# Mutating an antibody against a Bacillus FtsK gamma domain protein

The antibody Fv covered a mostly helical surface, with an adjoining loop, on an FtsK gamma domain-containing protein from the Bacillus cereus group. All structures and binding outcomes here came from computation, and none was measured.

Target: MGDEFNDVRKINEDMNRLYKFAKQEVIEQQVASVSFLQRKFWIGYIMAYEMMGKIKRTIEETLSEMVQ

Starting Fv: VH: QVQLQQSGAELVKPGASVKISCKASGYTFTDYDMNWVKQRPGKGLEWIGQIHPKDGETNYNGKFKGKATLTADKSSSTAYMQFSSLTSEDSAVYFCARQSYYGFSPFPYWGQGTTLTVSS VL: DIQMTQTTSSLSASLGDRVSISCRASQDILSKLNWYQQKPDGTVKLLIHYTYILQSGVPSRFSGSGFGTDYSLTITNLEQEDIATYFCQQMLFTQLTFGAGTKLEIK

Predicted complex (target, then binder):
Amino acid sequence: MGDEFNDVRKINEDMNRLYKFAKQEVIEQQVASVSFLQRKFWIGYIMAYEMMGKIKRTIEETLSEMVQ
Amino acid sequence: QVQLQQSGAELVKPGASVKISCKASGYTFTDYDMNWVKQRPGKGLEWIGQIHPKDGETNYNGKFKGKATLTADKSSSTAYMQFSSLTSEDSAVYFCARQSYYGFSPFPYWGQGTTLTVSS
Amino acid sequence: DIQMTQTTSSLSASLGDRVSISCRASQDILSKLNWYQQKPDGTVKLLIHYTYILQSGVPSRFSGSGFGTDYSLTITNLEQEDIATYFCQQMLFTQLTFGAGTKLEIK
């Protein structure tokens, strides 16, 4: 019970950090493709697709805030 | 059943080229990346590179750029790895390994290995 | 490149034992670590991926643990078929790397 709960929390923390790395790579490399994320981070299509969608939305929100 | 059948052992001289094959069956060949791995006797494993068979896109370990060339033949469901300018340090067992795409991308399926011996 | 260190190259144990094999990364790999088994005949099998997830068809006496830079593979109720070399593999970024392996022998 406690070990399983601890493992889930660690997995969630790792996923958040992976997302931050992925966002940084998308911004730095100027690449917005799901296959780029799959190959760069060795992840499956569904995860890469959801990750890219979140990254694009975050970038769009940031750009909107800068243009007033 | 996913199966990866590699070509047989090779005995070659320094400076030669060799091409090792990996024939895939039991899945849609063009849907999964194929990876290649080197194992020297009594040593660990080294990743050489990957190829996406649908479009031929490749990604190499920098250590093997210029040494290994990965190709794939969609019509025969066969991946190939070609080495050039062989030296004794290229003597090893070479594996092909199919990548998984389910959440995380390990190598769940491996060929039986191909032994390459480079000897004068 | 991220270095993977398996400090124990060879390990002797008895049937029925519980053994653990350690793997350390030179940097945080976000639990993106796999374990492979290579039998004496050279065949390679995926045991565990993403630190914790047991591959289908692998006996439940195998388990993985770890976080950050320190990871382990544990085998309980050791059986003769578990004689093999065990490799860890990190897959954080494109340049994946393997540990040097830990050979398990039955005494």

Numbering runs sequentially along each chain. Antibody residues are labelled heavy or light; all others belong to the target. Each variant was compared with the working design, the best up to that point.

## 1. Light p.Leu92Gly and p.Thr94Asp

In CDR-L3, light Leu92 grazed Lys40 and Phe41, while light Thr94 hydrogen-bonded to the Lys40 and Trp42 backbones. The variant was predicted to diminish binding. Light Asp94 gained a salt bridge to Lys40, but the Trp42 bond and neighbouring hydrophobic contacts disappeared, perhaps because glycine loosened the loop.

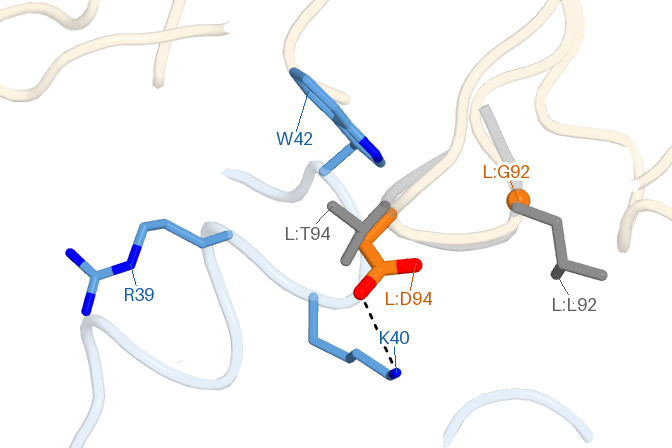
Light p.Leu92Gly and p.Thr94Asp near Arg39, Lys40 and Trp42, with old side chains gray, new ones orange and target residues blue. Dashes in these pictures mark polar contacts in a single prediction; the text counts only contacts that most of the models share.

## 2. Heavy p.Gly103Leu and light p.Phe93Ile

Heavy Gly103, in CDR-H3, shared a backbone hydrogen bond with Gly44. Light Phe93 lay against Phe21 and Phe41 and bonded to Trp42. A weaker binder was expected. Heavy Leu103 found no lasting contact, light Ile93 met Lys40 and Phe41, and heavy Phe104 left Met15 and Met47. Reduced hydrophobic coverage may have been the cost.

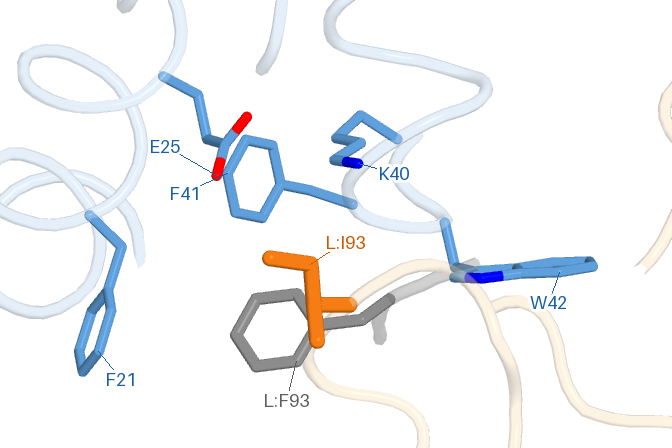
Light p.Phe93Ile beside Phe21, Lys40, Phe41 and Trp42.

## 3. Light p.Leu30Ile and p.Lys32Met

In CDR-L1, light Leu30 rested on Asp14, Arg17, Leu18 and Phe21, and light Lys32 hydrogen-bonded to the Phe41 and Trp42 backbones. Binding was predicted to diminish. No reliable complex emerged, although methionine's inability to replace lysine's hydrogen bonds offered a possible reason.

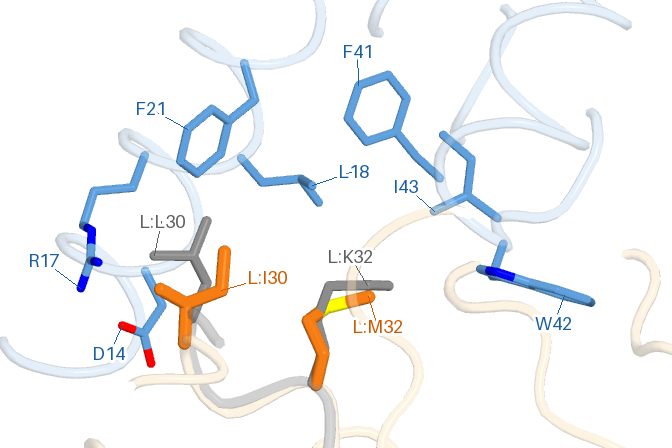
Light p.Leu30Ile and p.Lys32Met near Leu18, Phe21, Phe41 and Trp42.

## 4. Light p.Leu30Phe, p.Tyr50Gln and p.Leu96Tyr

Light Leu30 sat by Leu18, light Tyr50 of CDR-L2 covered Ile11, and light Leu96 touched Trp42. This was expected to be a much weaker binder. Its placement was uncertain, but the larger rings may have crowded the interface while glutamine covered Ile11 poorly.

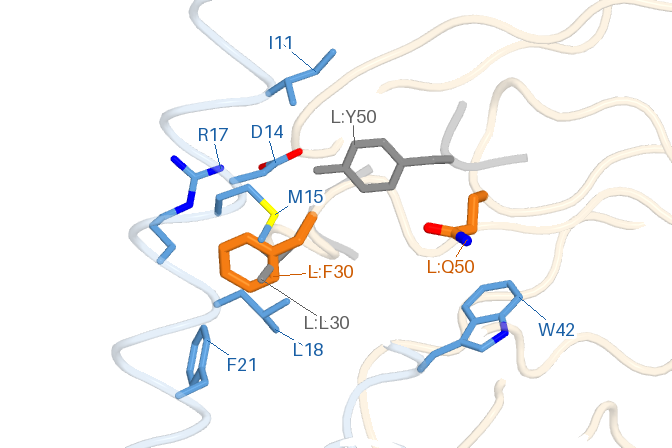
Light p.Leu30Phe and p.Tyr50Gln around Ile11, Asp14 and Leu18.

## 5. Heavy p.Gly103Trp, light p.Tyr50Lys and p.Tyr52Lys

Heavy Gly103 bonded to Gly44, and both light tyrosines contacted Ile11, with light Tyr52 also reaching Asp7. The mutations were predicted to diminish binding sharply. The model could not settle on an arrangement; charged lysines plausibly suited nonpolar Ile11 less than rings did.

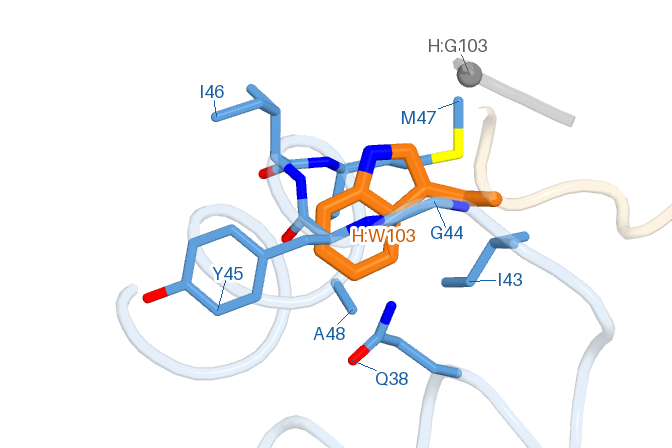
Heavy p.Gly103Trp near Ile43, Gly44 and Met47, overlaid on the earlier pose.

## 6. Light p.Leu92Phe and p.Phe93His

Light Leu92 skirted Lys40 and Phe41, while light Phe93 engaged Phe21, Phe41 and Trp42. The pair was expected to make a weaker binder. No dependable contacts could be read, though histidine may have been too polar for this aromatic patch.

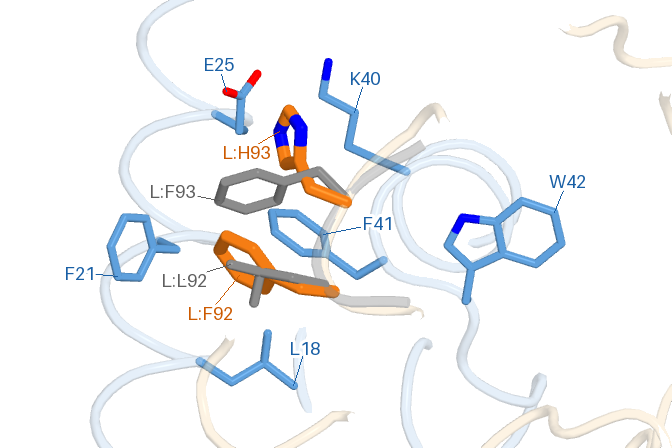
Light p.Leu92Phe and p.Phe93His facing Leu18, Phe21 and Phe41.

## 7. Heavy p.Gly103Leu and light p.Ser31Arg

Heavy Gly103 offered only its backbone to Gly44, and light Ser31 hydrogen-bonded to Asp14. Together, the mutations were predicted to boost binding, and both entered the working design.

Heavy Leu103 kept the Gly44 bond and reached Met47. Light Arg31 lay along Lys10 and formed salt bridges with Glu13 and Asp14, while light Tyr50 gained a hydrogen bond to Asp14. A long cationic side chain probably suited this acidic stretch, although neither mutation was tested alone.

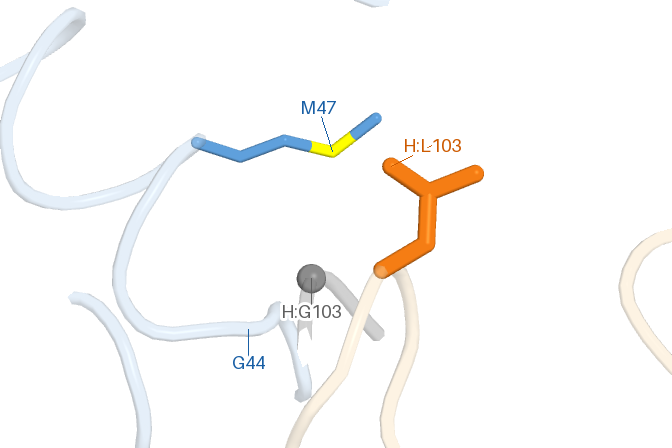
Heavy p.Gly103Leu beside Gly44 and Met47.

## 8. Heavy p.Phe104Tyr and light p.Phe93Asn

Heavy Phe104 touched Ile11 and Met47, and light Phe93 still covered Phe21 and Phe41. Predicted binding diminished greatly. The complex was too uncertain to inspect, but both mutations put polar groups against nonpolar surfaces, where shedding water may have gone uncompensated.

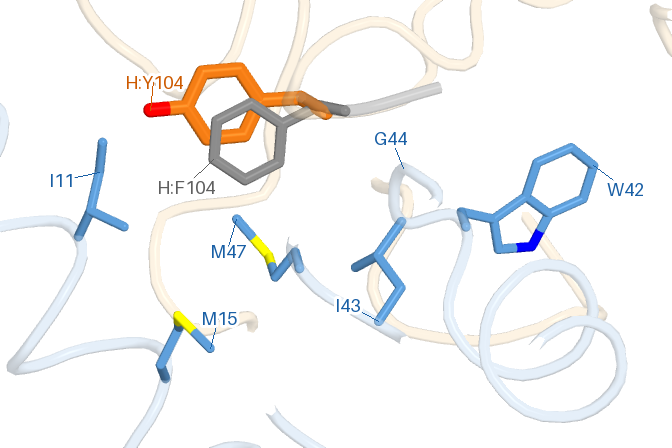
Heavy p.Phe104Tyr near Ile11, Met15 and Met47.

## 9. Heavy p.Gln50Glu and light p.Tyr50Lys

Heavy Gln50, in CDR-H2, leaned on Trp42. Light Tyr50 touched Ile11 and hydrogen-bonded to Asp14. A far weaker binder was expected, and no trustworthy pose resulted. Burying charges beside Trp42 and Ile11 may have outweighed any attraction to nearby Arg39 or Asp14.

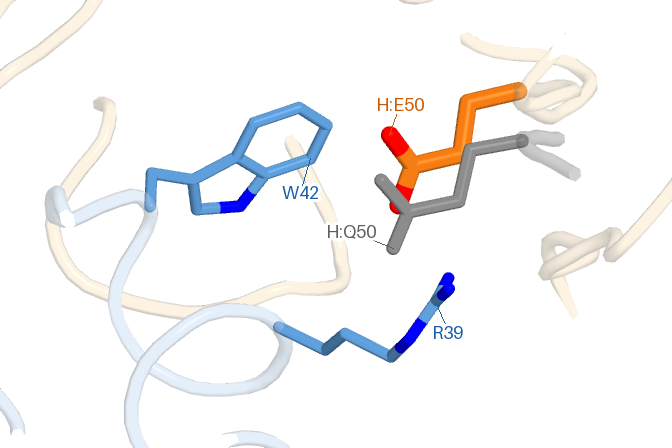
Heavy p.Gln50Glu beside Arg39 and Trp42.

## 10. Heavy p.Leu103Phe, light p.Tyr50Arg and p.Tyr52His

Heavy Leu103 contacted Gly44 and Met47, light Tyr50 spanned Ile11 and Asp14, and light Tyr52 met Lys10 and bonded to the Asp7 backbone. This combination was predicted to diminish binding substantially. Its geometry remained unresolved, but losing the light Tyr50 ring was again a plausible cause.

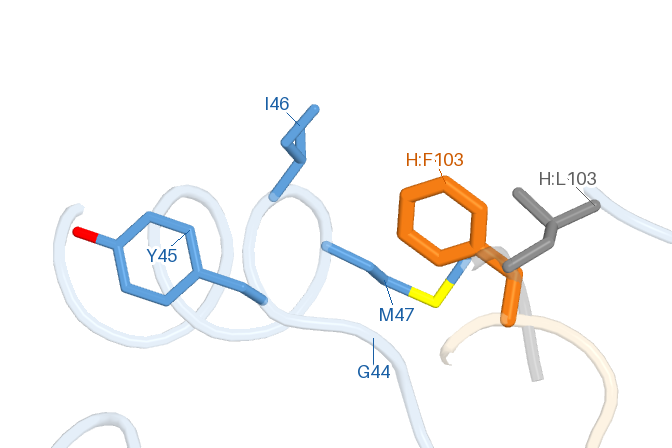
Heavy p.Leu103Phe near Gly44, Ile46 and Met47.

## 11. Light p.Leu92Phe, p.Phe93Ile and p.Leu96Val

Light Leu92 only brushed Leu18, Lys40 and Phe41; light Phe93 engaged Phe21, Phe41 and Trp42; light Leu96 touched Trp42. The variant was expected to be a stronger binder, so all three mutations were carried forward.

Light Phe92 reached Phe21, light Ile93 nestled among Leu18, Phe21, Lys40 and Phe41, and light Val96 retained Trp42. The first two mutations had appeared separately in variants 6 and 2, both predicted weaker, suggesting that the fit depended on their partners.

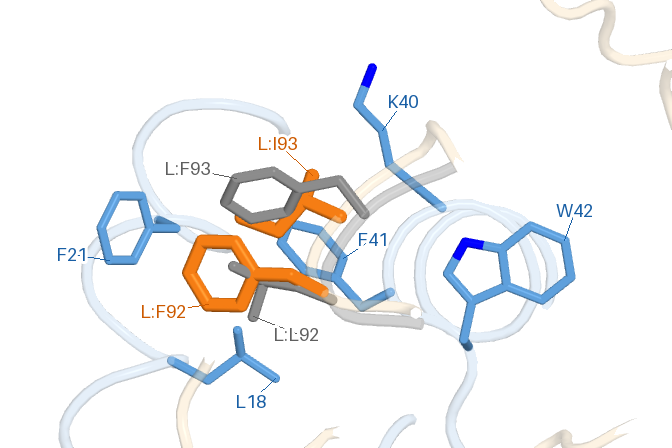
Light p.Leu92Phe and p.Phe93Ile among Leu18, Phe21, Lys40 and Phe41.

## 12. Heavy p.Asp33Tyr and light p.Tyr50Met

Heavy Asp33, in CDR-H1, made marginal contact with Arg39, while light Tyr50 covered Ile11 and bonded to Asp14. Binding was predicted to diminish markedly. No convincing complex formed in the model. Methionine lacked the ring and hydroxyl, and removing an acid near Arg39 may also have mattered.

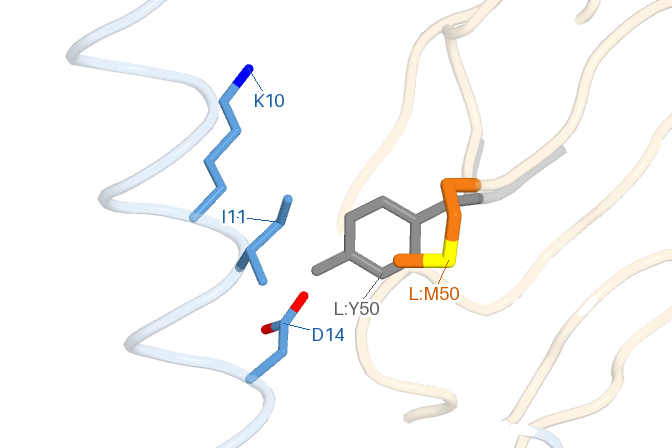
Light p.Tyr50Met near Lys10, Ile11 and Asp14, overlaid on the earlier pose.

## 13. Heavy p.Phe104Trp and light p.Ile93Tyr

Heavy Phe104 contacted Ile11 and Met47; light Ile93 touched Leu18, Phe21, Lys40 and Phe41. These mutations were expected to yield a weaker binder. Heavy Trp104 shifted to Met15, Ile43 and Met47, and light Tyr93 hydrogen-bonded to Glu25 but left Leu18 and Phe21. The new bond apparently did not repay the lost packing.

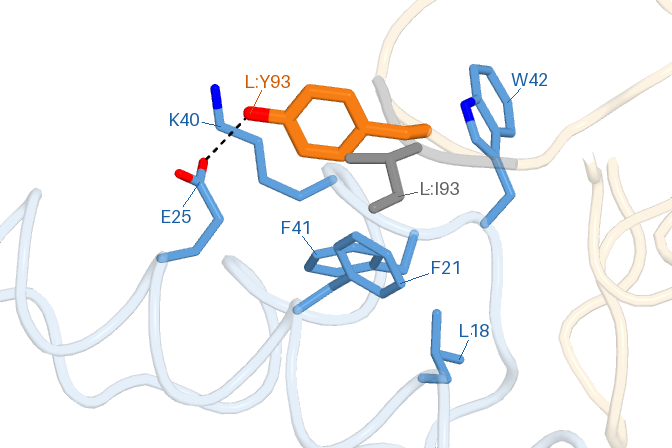
Light p.Ile93Tyr near Leu18, Phe21, Glu25 and Phe41.

## 14. Heavy p.Glu57Tyr, light p.Phe92Leu and p.Ile93His

Heavy Glu57, in CDR-H2, formed a salt bridge with Arg39, while light Phe92 and light Ile93 covered the Phe21 patch. The prediction was for greatly diminished binding. Heavy Tyr57 merely touched Arg39, though heavy Asp55 picked up a salt bridge there. Light Leu92 and light His93 both lost Phe21, so poorer hydrophobic packing probably contributed.

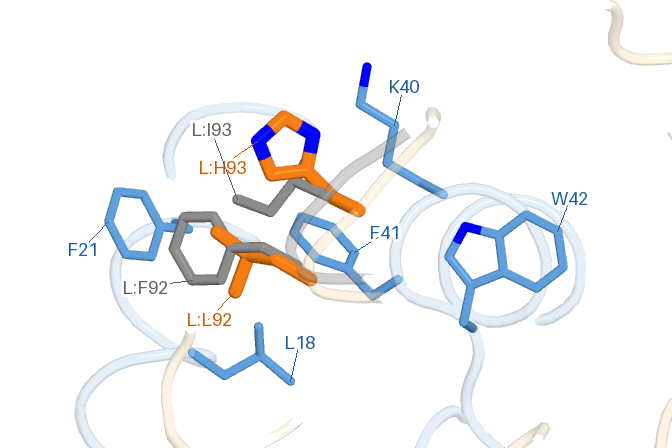
Light p.Phe92Leu and p.Ile93His facing Phe21, Lys40 and Phe41.

## 15. Heavy p.Phe104Trp and light p.Leu30Glu

Heavy Phe104 lay against Ile11 and Met47, and light Leu30 against Asp14, Arg17 and Leu18. The variant was expected to be a much weaker binder. It could not be positioned reliably, but glutamate may have repelled Asp14 and, like the earlier replacements, matched this surface less well than leucine.

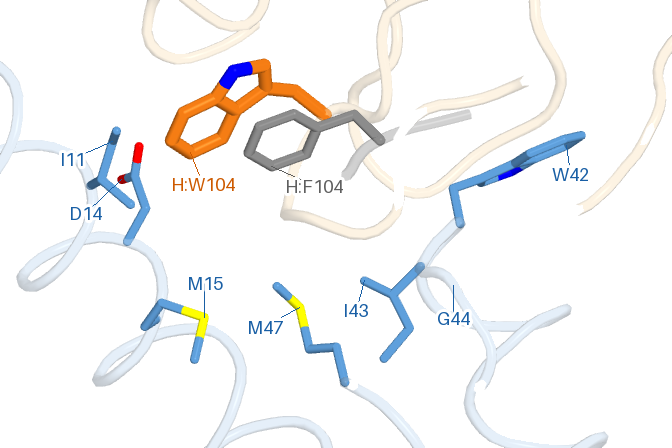
Heavy p.Phe104Trp near Ile11, Met15, Ile43 and Met47.

## 16. Light p.Tyr52Phe and p.Gln95Pro

Light Tyr52 rested on Asp7 and Lys10, and light Gln95 scarcely reached Trp42. The pair was predicted to boost binding and joined the working design.

Light Phe52 kept both contacts, while light Pro95 had no persistent partner. Heavy Gln50 gained a hydrogen bond to Arg39 and light Leu30 regained Phe21, but CDR-H3 lost contact with Gly44 and Met47. Proline may have stiffened CDR-L3 favourably; the contacts alone did not explain the gain.

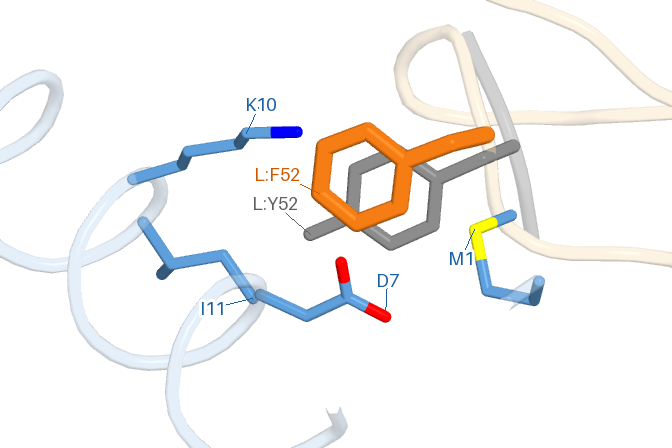
Light p.Tyr52Phe beside Asp7, Lys10 and Ile11.

## What the predictions favored

Variant 16 was the best overall, expected to be a much stronger binder than the start, with moderate confidence in its modelled interface. It carried heavy p.Gly103Leu and light p.Ser31Arg, p.Tyr52Phe, p.Leu92Phe, p.Phe93Ile, p.Gln95Pro and p.Leu96Val.

Final Fv: VH: QVQLQQSGAELVKPGASVKISCKASGYTFTDYDMNWVKQRPGKGLEWIGQIHPKDGETNYNGKFKGKATLTADKSSSTAYMQFSSLTSEDSAVYFCARQSYYLFSPFPYWGQGTTLTVSS VL: DIQMTQTTSSLSASLGDRVSISCRASQDILRKLNWYQQKPDGTVKLLIHYTFILQSGVPSRFSGSGFGTDYSLTITNLEQEDIATYFCQQMFITPVTFGAGTKLEIK

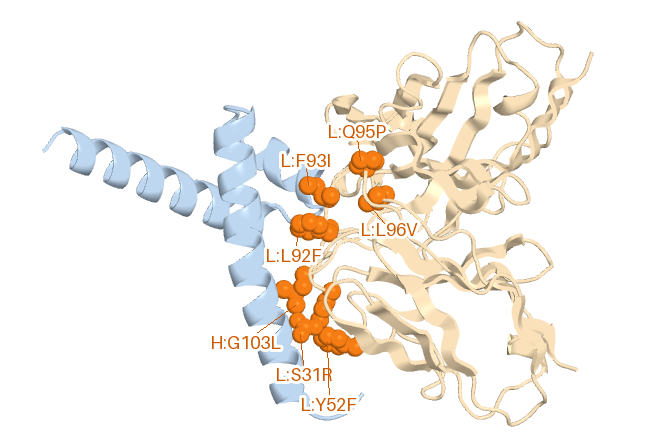
The final complex, with the target pale blue, the antibody pale orange and mutated side chains as orange spheres.

The predictions favored enclosing Trp42 with uncharged side chains: heavy Trp47, Gln50, Gln99, Ser105 and Phe107, and light Met91 and Val96. The Leu18, Phe21 and Phe41 patch suited hydrophobic light Leu30, Phe92 and Ile93, with light Thr94 hydrogen-bonding alongside.

Charges were best matched: heavy Asp33 and Glu57 to Arg39, light Asp28 to Arg17, and light Arg31 to Asp14. Light Tyr50 supplied a ring for Ile11 and a hydroxyl for Asp14, whereas a plain ring sufficed at light 52.

Since mutations always came in groups, individual blame remained uncertain. Still, the predictions argued against replacing light Tyr50 or Leu30, enlarging heavy Phe104, or placing polar side chains at light 93.